The target was a DUF2325 domain-containing protein from Flexistipes, possibly a single domain of it.

Target sequence: MNVYILGGLKRLEKEYKKVGRKHGCKTRVLNTHCTNCNKCLKDSDAVIFMVDNASHKMVQSAKQTCKKNNIPMIFTDKASVNSLDSLISCMASRKNNPAACSI

Starting nanobody, numbered sequentially along the chain: QVQLVESGGGLVQAGGSLRLSCAASGNIDNILSEGWYRQTPGSQRELVATITTAPKNAAGNTNYVDSVKGRFTISGDNAKNTVYLQMSSLKPEDTAVYYCNLLRYNASSGGLYDYWGQGTQVTVSS

All structures and outcomes below were computed rather than measured, so they are plausible but untested predictions.

Round 1 introduced Asn101Arg in CDR3, and the variant ranked far lower than the starting design, which remained the parent. Asn101 had hydrogen-bonded to the target's Arg94, whereas the variant could not be placed reliably on the target. A long, positively charged side chain beside another arginine probably brought both crowding and repulsion.

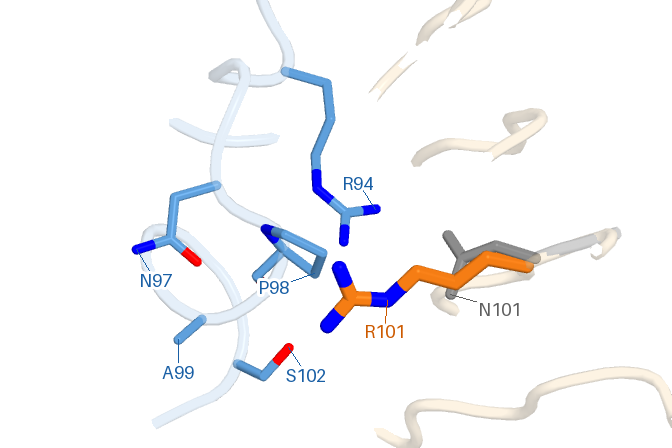
Asn101Arg laid onto the parent's pose near target Arg94, Asn97 and Pro98, with the old side chain gray, the new one orange and target residues blue. Only one of the repeated predictions is pictured each time, with dashes for its possible hydrogen bonds; a bond that most other predictions lack is treated as absent in the text.

In round 2, Tyr105Ser in CDR3 underperformed in silico and was dropped. The tyrosine had rested against target Thr76 and Leu87 and hydrogen-bonded to Thr76 and Ser83. With serine, the binding pose became uncertain. Serine retains a hydroxyl, but presumably lacked the reach and ring surface to serve this patch.

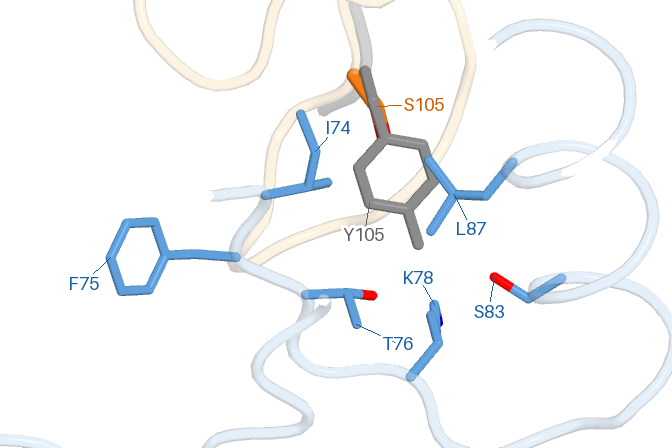
Tyr105Ser laid onto the parent's pose, with target Thr76, Ser83 and Leu87.

Round 3 paired Leu32Trp in CDR1 with Lys56Thr in CDR2, and the variant ranked much lower. In the parent, which was kept, Leu32 lay against target Ile74 and Leu87, and Lys56 hydrogen-bonded to the backbone of target Lys42. No dependable pose emerged for the variant. The bulky indole or the lost hydrogen bond could have been responsible, but neither mutation was tested alone.

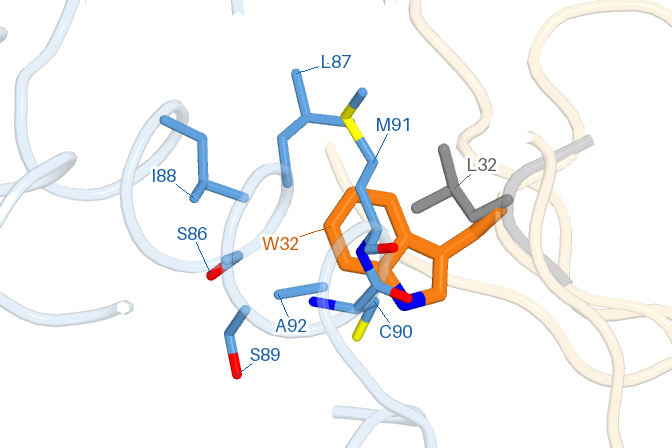
Leu32Trp laid onto the parent's pose, with target Leu87, Cys90 and Met91.

With Ala54Met in CDR2, in round 4, the modelled interface improved, and the variant became the parent. Alanine had reached only the target's Met1. Methionine also met Val3, Asp45, Ala46, Met91 and Ala92, and the binder's backbone at positions 53 and 54 gained hydrogen bonds to the backbone of Met91. The flexible, nonpolar side chain appeared to fill a largely hydrophobic hollow.

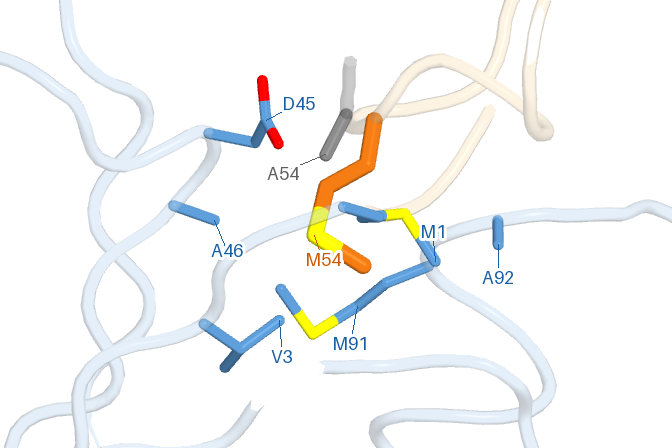
Ala54Met with target Met1, Val3, Asp45, Ala46, Met91 and Ala92.

Round 5 tested Leu112Phe in CDR3, which outperformed the parent in silico and was carried forward. Leucine had only grazed target Ser86 and Cys90, while phenylalanine settled against both, along with Leu87 and Cys101. The broader ring probably covered this helical face more fully. Elsewhere, the binder's Leu47 and Thr50 traded their earlier partners for target Pro98.

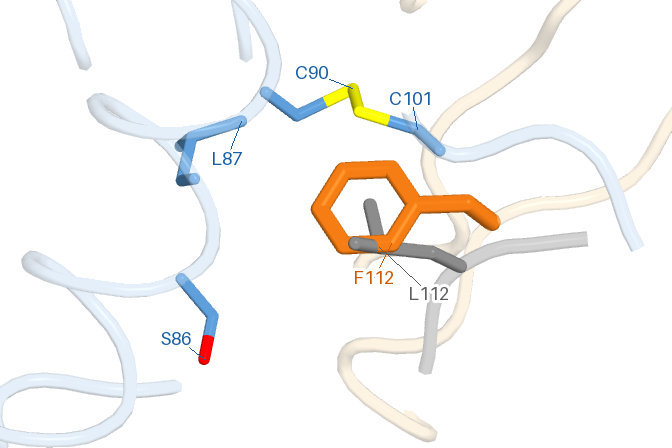
Leu112Phe with target Ser86, Leu87, Cys90 and Cys101.

Round 6 combined Thr52Leu in CDR2 with Leu103Phe in CDR3, and the pair ranked higher, giving a new parent. Both old side chains had leaned on target Arg94. Leu52 extended to Lys95 as well, and Phe103 to Cys90 and Cys101, although the binder's Pro55 lost touch with Lys95. Arginine and lysine have long aliphatic stems that can suit nonpolar neighbours, but the gain could not be assigned to either mutation alone.

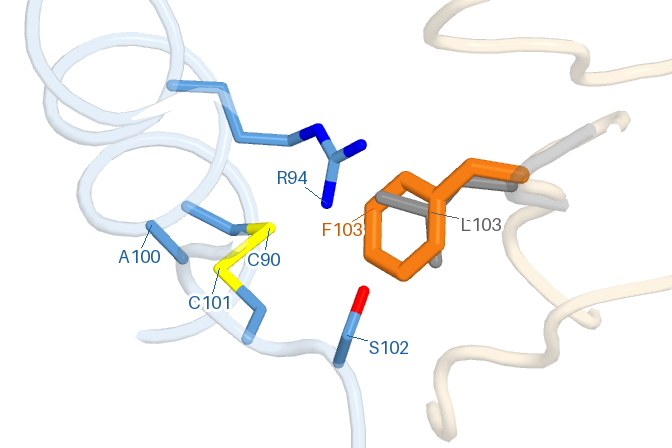
Leu103Phe with target Cys90, Arg94 and Cys101.

Leu32Gln, in round 7, left the ranking essentially unchanged and was not adopted. This CDR1 side chain moved from target Ile74 to Met91 and Arg94. In CDR2, contacts were gained with target Asp45 and Lys95 and lost with Arg94 and Ala46. The changes may have cancelled out, suggesting that position 32 did not strictly need a hydrophobic residue.

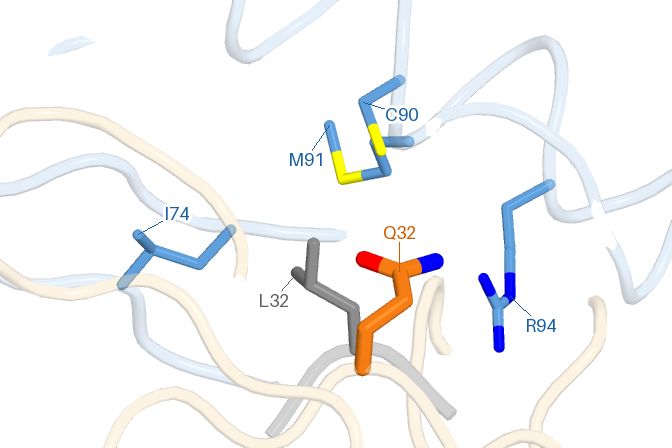
Leu32Gln with target Ile74, Met91 and Arg94.

In round 8, Ala107Tyr in CDR3 made the modelled interface deteriorate, so the parent stayed. Alanine had sat against target Thr76 and formed a backbone-to-backbone hydrogen bond with Asp77. Tyrosine touched Phe75, Thr76 and Asp77, but that bond disappeared, as did the one from the binder's Ser108 to Asp77. The large ring seemed to add surface at the cost of the loop's hydrogen-bonding geometry.

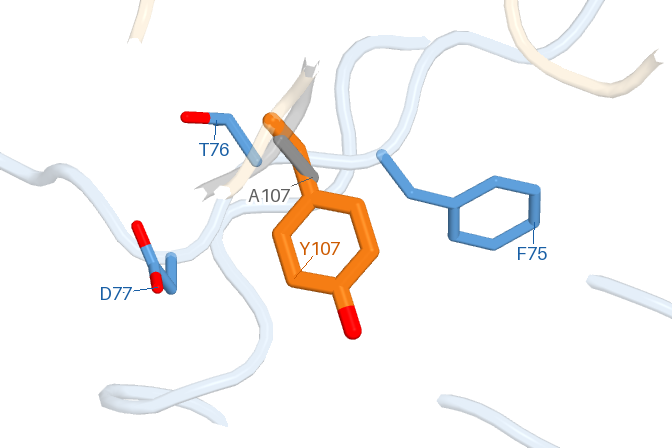
Ala107Tyr with target Phe75, Thr76 and Asp77.

Round 9 brought Leu32Tyr in CDR1 and Ser108Arg in CDR3, which together ranked about level with the parent and were set aside. Position 32 exchanged target Ile74 for Arg94, while the binder's Ser33 lost its hydrogen bond to Arg94. Arg108 kept the backbone hydrogen bond to target Lys78 but lost serine's bond to Asp77, and formed no salt bridge despite the complementary charge. The two effects could not be separated.

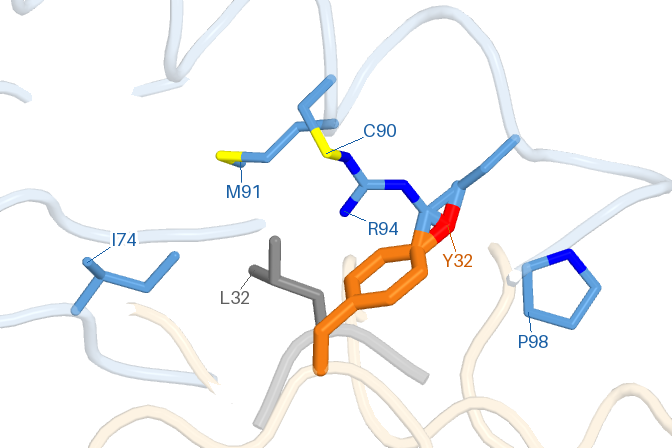
Leu32Tyr with target Ile74, Met91 and Arg94.

Round 10 made Met54Ala and Pro55Phe together in CDR2, and the variant outperformed the parent in silico and replaced it. Back as alanine, position 54 gave up target Ala46, Pro72 and Ile74, retaining Met91. Position 55, previously against Met1 and Asp45, now met Met1, Met91 and Lys95, and the binder's framework Asn61 gained a hydrogen bond to Lys95. Since methionine had helped in round 4, the ring plausibly took over the job of supplying hydrophobic bulk, though Phe55 was never tested beside Met54.

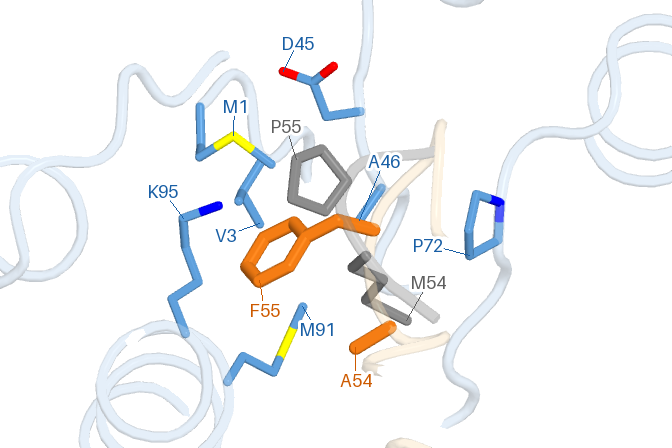
Met54Ala and Pro55Phe with target Met1, Asp45, Met91 and Lys95.

Round 11 tried Leu52Glu in CDR2, which ranked lower and was discarded. Leucine had nestled against target Arg94 and Lys95, whereas glutamate only skimmed the stretch from Met91 to Lys95 and made no salt bridge. The binder also lost Ser33's hydrogen bond to Arg94 and its Leu47 and Thr50 contacts with Pro98. Position 52 apparently faced the nonpolar stems of these basic residues rather than their charged tips.

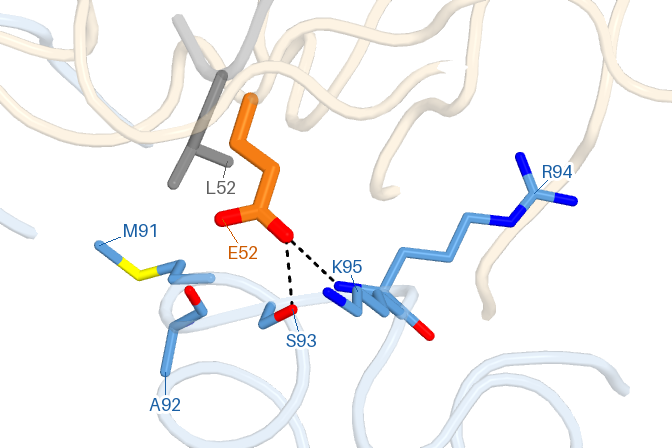
Leu52Glu with target Met91 through Lys95.

The reversion Phe112Leu in round 12 underperformed by a wide margin in silico, and Phe112 was retained. Of the ring's target partners, Ser86, Leu87 and Cys90, leucine held only Cys90. New contacts from the binder's Leu32 and Lys56 did not compensate. Together with round 5, this pointed to the value of a broad ring against this helix.

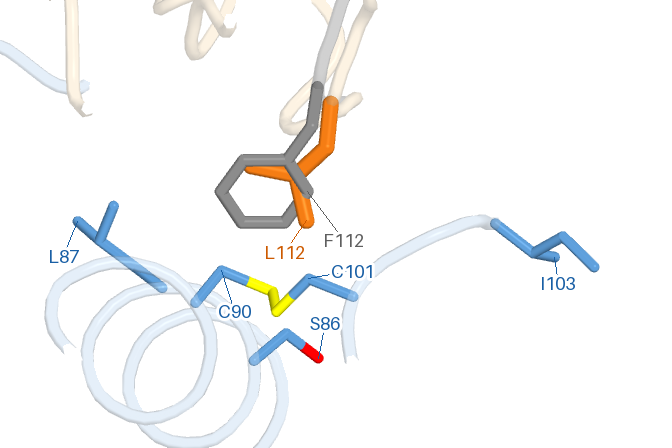
Phe112Leu with target Ser86, Leu87 and Cys90.

In round 13, Ala107Gly ranked much the same as the parent, which was kept. Glycine lost the methyl contact with target Thr76 but hydrogen-bonded to that residue through its backbone, and the backbone bond with Asp77 survived. The main chain therefore seemed to matter more here than the methyl group.

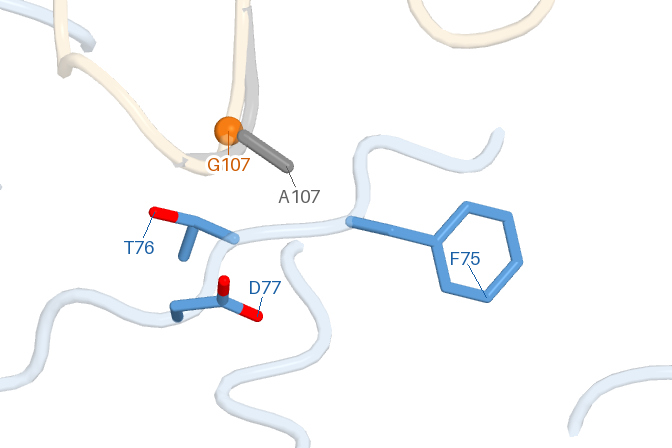
Ala107Gly with target Phe75, Thr76 and Asp77.

Round 14 joined Asn30Ser in CDR1 with Phe55Tyr in CDR2; the modelled interface deteriorated sharply, and neither was kept. Like asparagine, Ser30 touched target Ile74 and hydrogen-bonded to the Phe75 backbone. It added a backbone bond with Met73 but no longer lay against Phe75. Tyr55 left phenylalanine's partners, Met1, Met91 and Lys95, and merely brushed Asp45. The binder's Asn61 and Ala107 also lost their hydrogen bonds to Lys95 and Asp77. A hydroxyl may have been unwelcome among the methionines, but the serine could have contributed too.

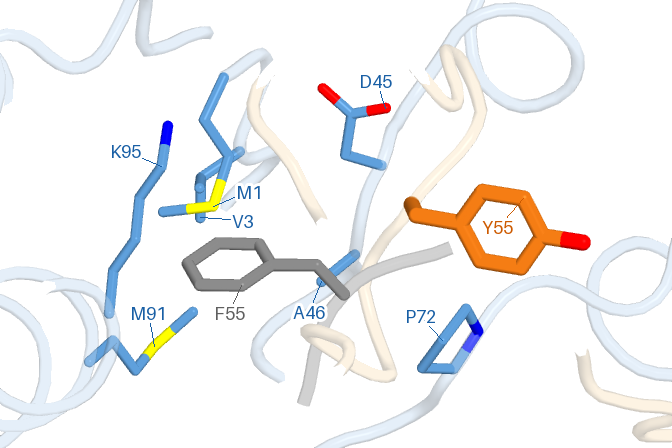
Phe55Tyr with target Met1, Asp45, Met91 and Lys95.

Asn30Leu alone, in round 15, ranked far below the parent and was rejected. Asn30 had fitted against target Ile74 and Phe75 while hydrogen-bonding to the Phe75 backbone, and the leucine variant yielded no trustworthy pose. Leucine is similar in size but cannot hydrogen-bond through its side chain. As serine had kept that bond in another poorly ranked variant, both the amide's polarity and its shape may have mattered.

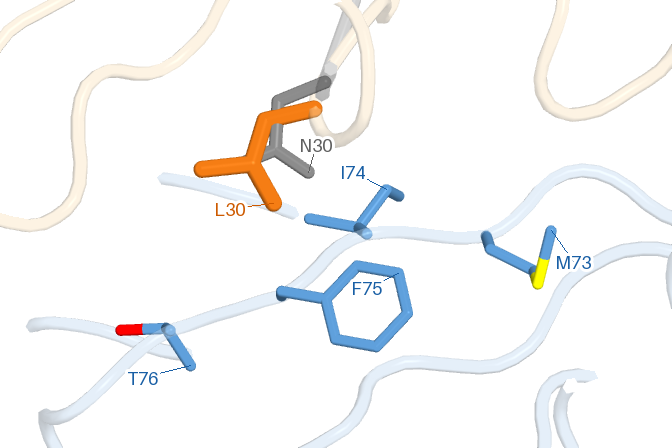
Asn30Leu laid onto the parent's pose, with target Met73 through Thr76.

Round 16 tested Ala107Pro, which made no appreciable difference to the ranking, so the parent stood. Proline preserved both the contact with target Thr76 and the backbone hydrogen bond with Asp77. Like glycine, and unlike tyrosine, it was evidently compact enough to leave the loop in place.

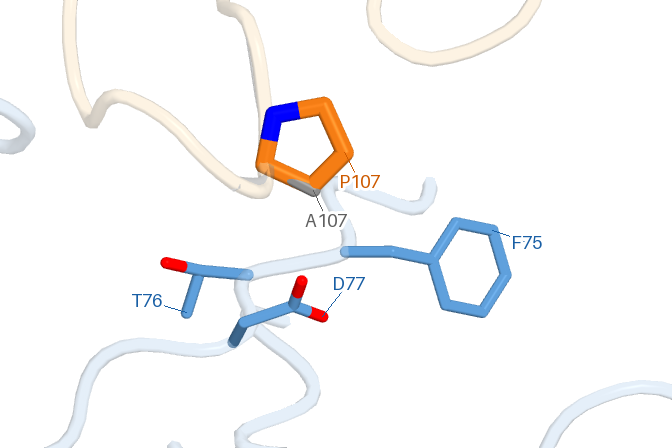
Ala107Pro with target Phe75, Thr76 and Asp77.

The best design overall came from round 10 and carried Thr52Leu, Pro55Phe, Leu103Phe and Leu112Phe. It ranked far higher than the start, with a confidently predicted interface.

Final sequence: QVQLVESGGGLVQAGGSLRLSCAASGNIDNILSEGWYRQTPGSQRELVATILTAFKNAAGNTNYVDSVKGRFTISGDNAKNTVYLQMSSLKPEDTAVYYCNLFRYNASSGGFYDYWGQGTQVTVSS

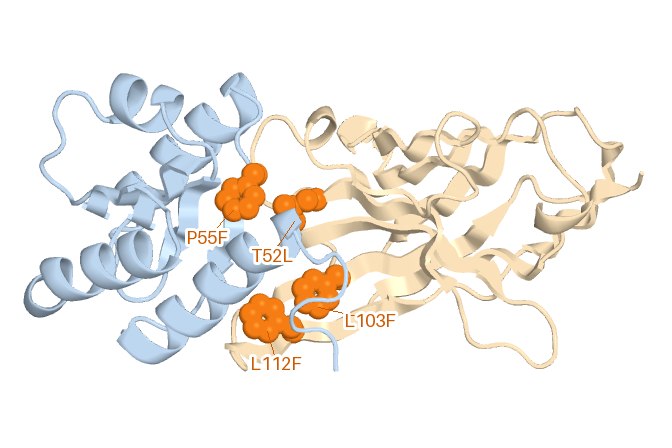
The whole final complex, with the target pale blue, the binder pale orange and side chains that differ from the start as orange spheres.

For this target, the predictions favored nonpolar coverage of the helical surface from Ser86 to Lys95. The clearest case was the binder's Phe112 against Ser86, Leu87 and Cys90. Leu52 and Phe103 around target Arg94 were favored as a pair. The patch around target Met1 and Met91 rewarded hydrophobic bulk from CDR2, supplied by Met54 or, better, by Phe55 with Ala54.

Along the target's Ile74 to Lys78, the predictions favored preserved hydrogen bonds: the binder's Asn30 to the Phe75 backbone, Tyr105 with its ring and hydroxyl at Thr76, and a compact residue at 107 that maintained the backbone bond with Asp77. Binder position 32 tolerated some variation. The models disfavored arginine at 101, glutamate at 52, leucine at 30, tyrosine at 107 and smaller replacements at 105 or 112, as well as the pairs Trp32 with Thr56 and Ser30 with Tyr55.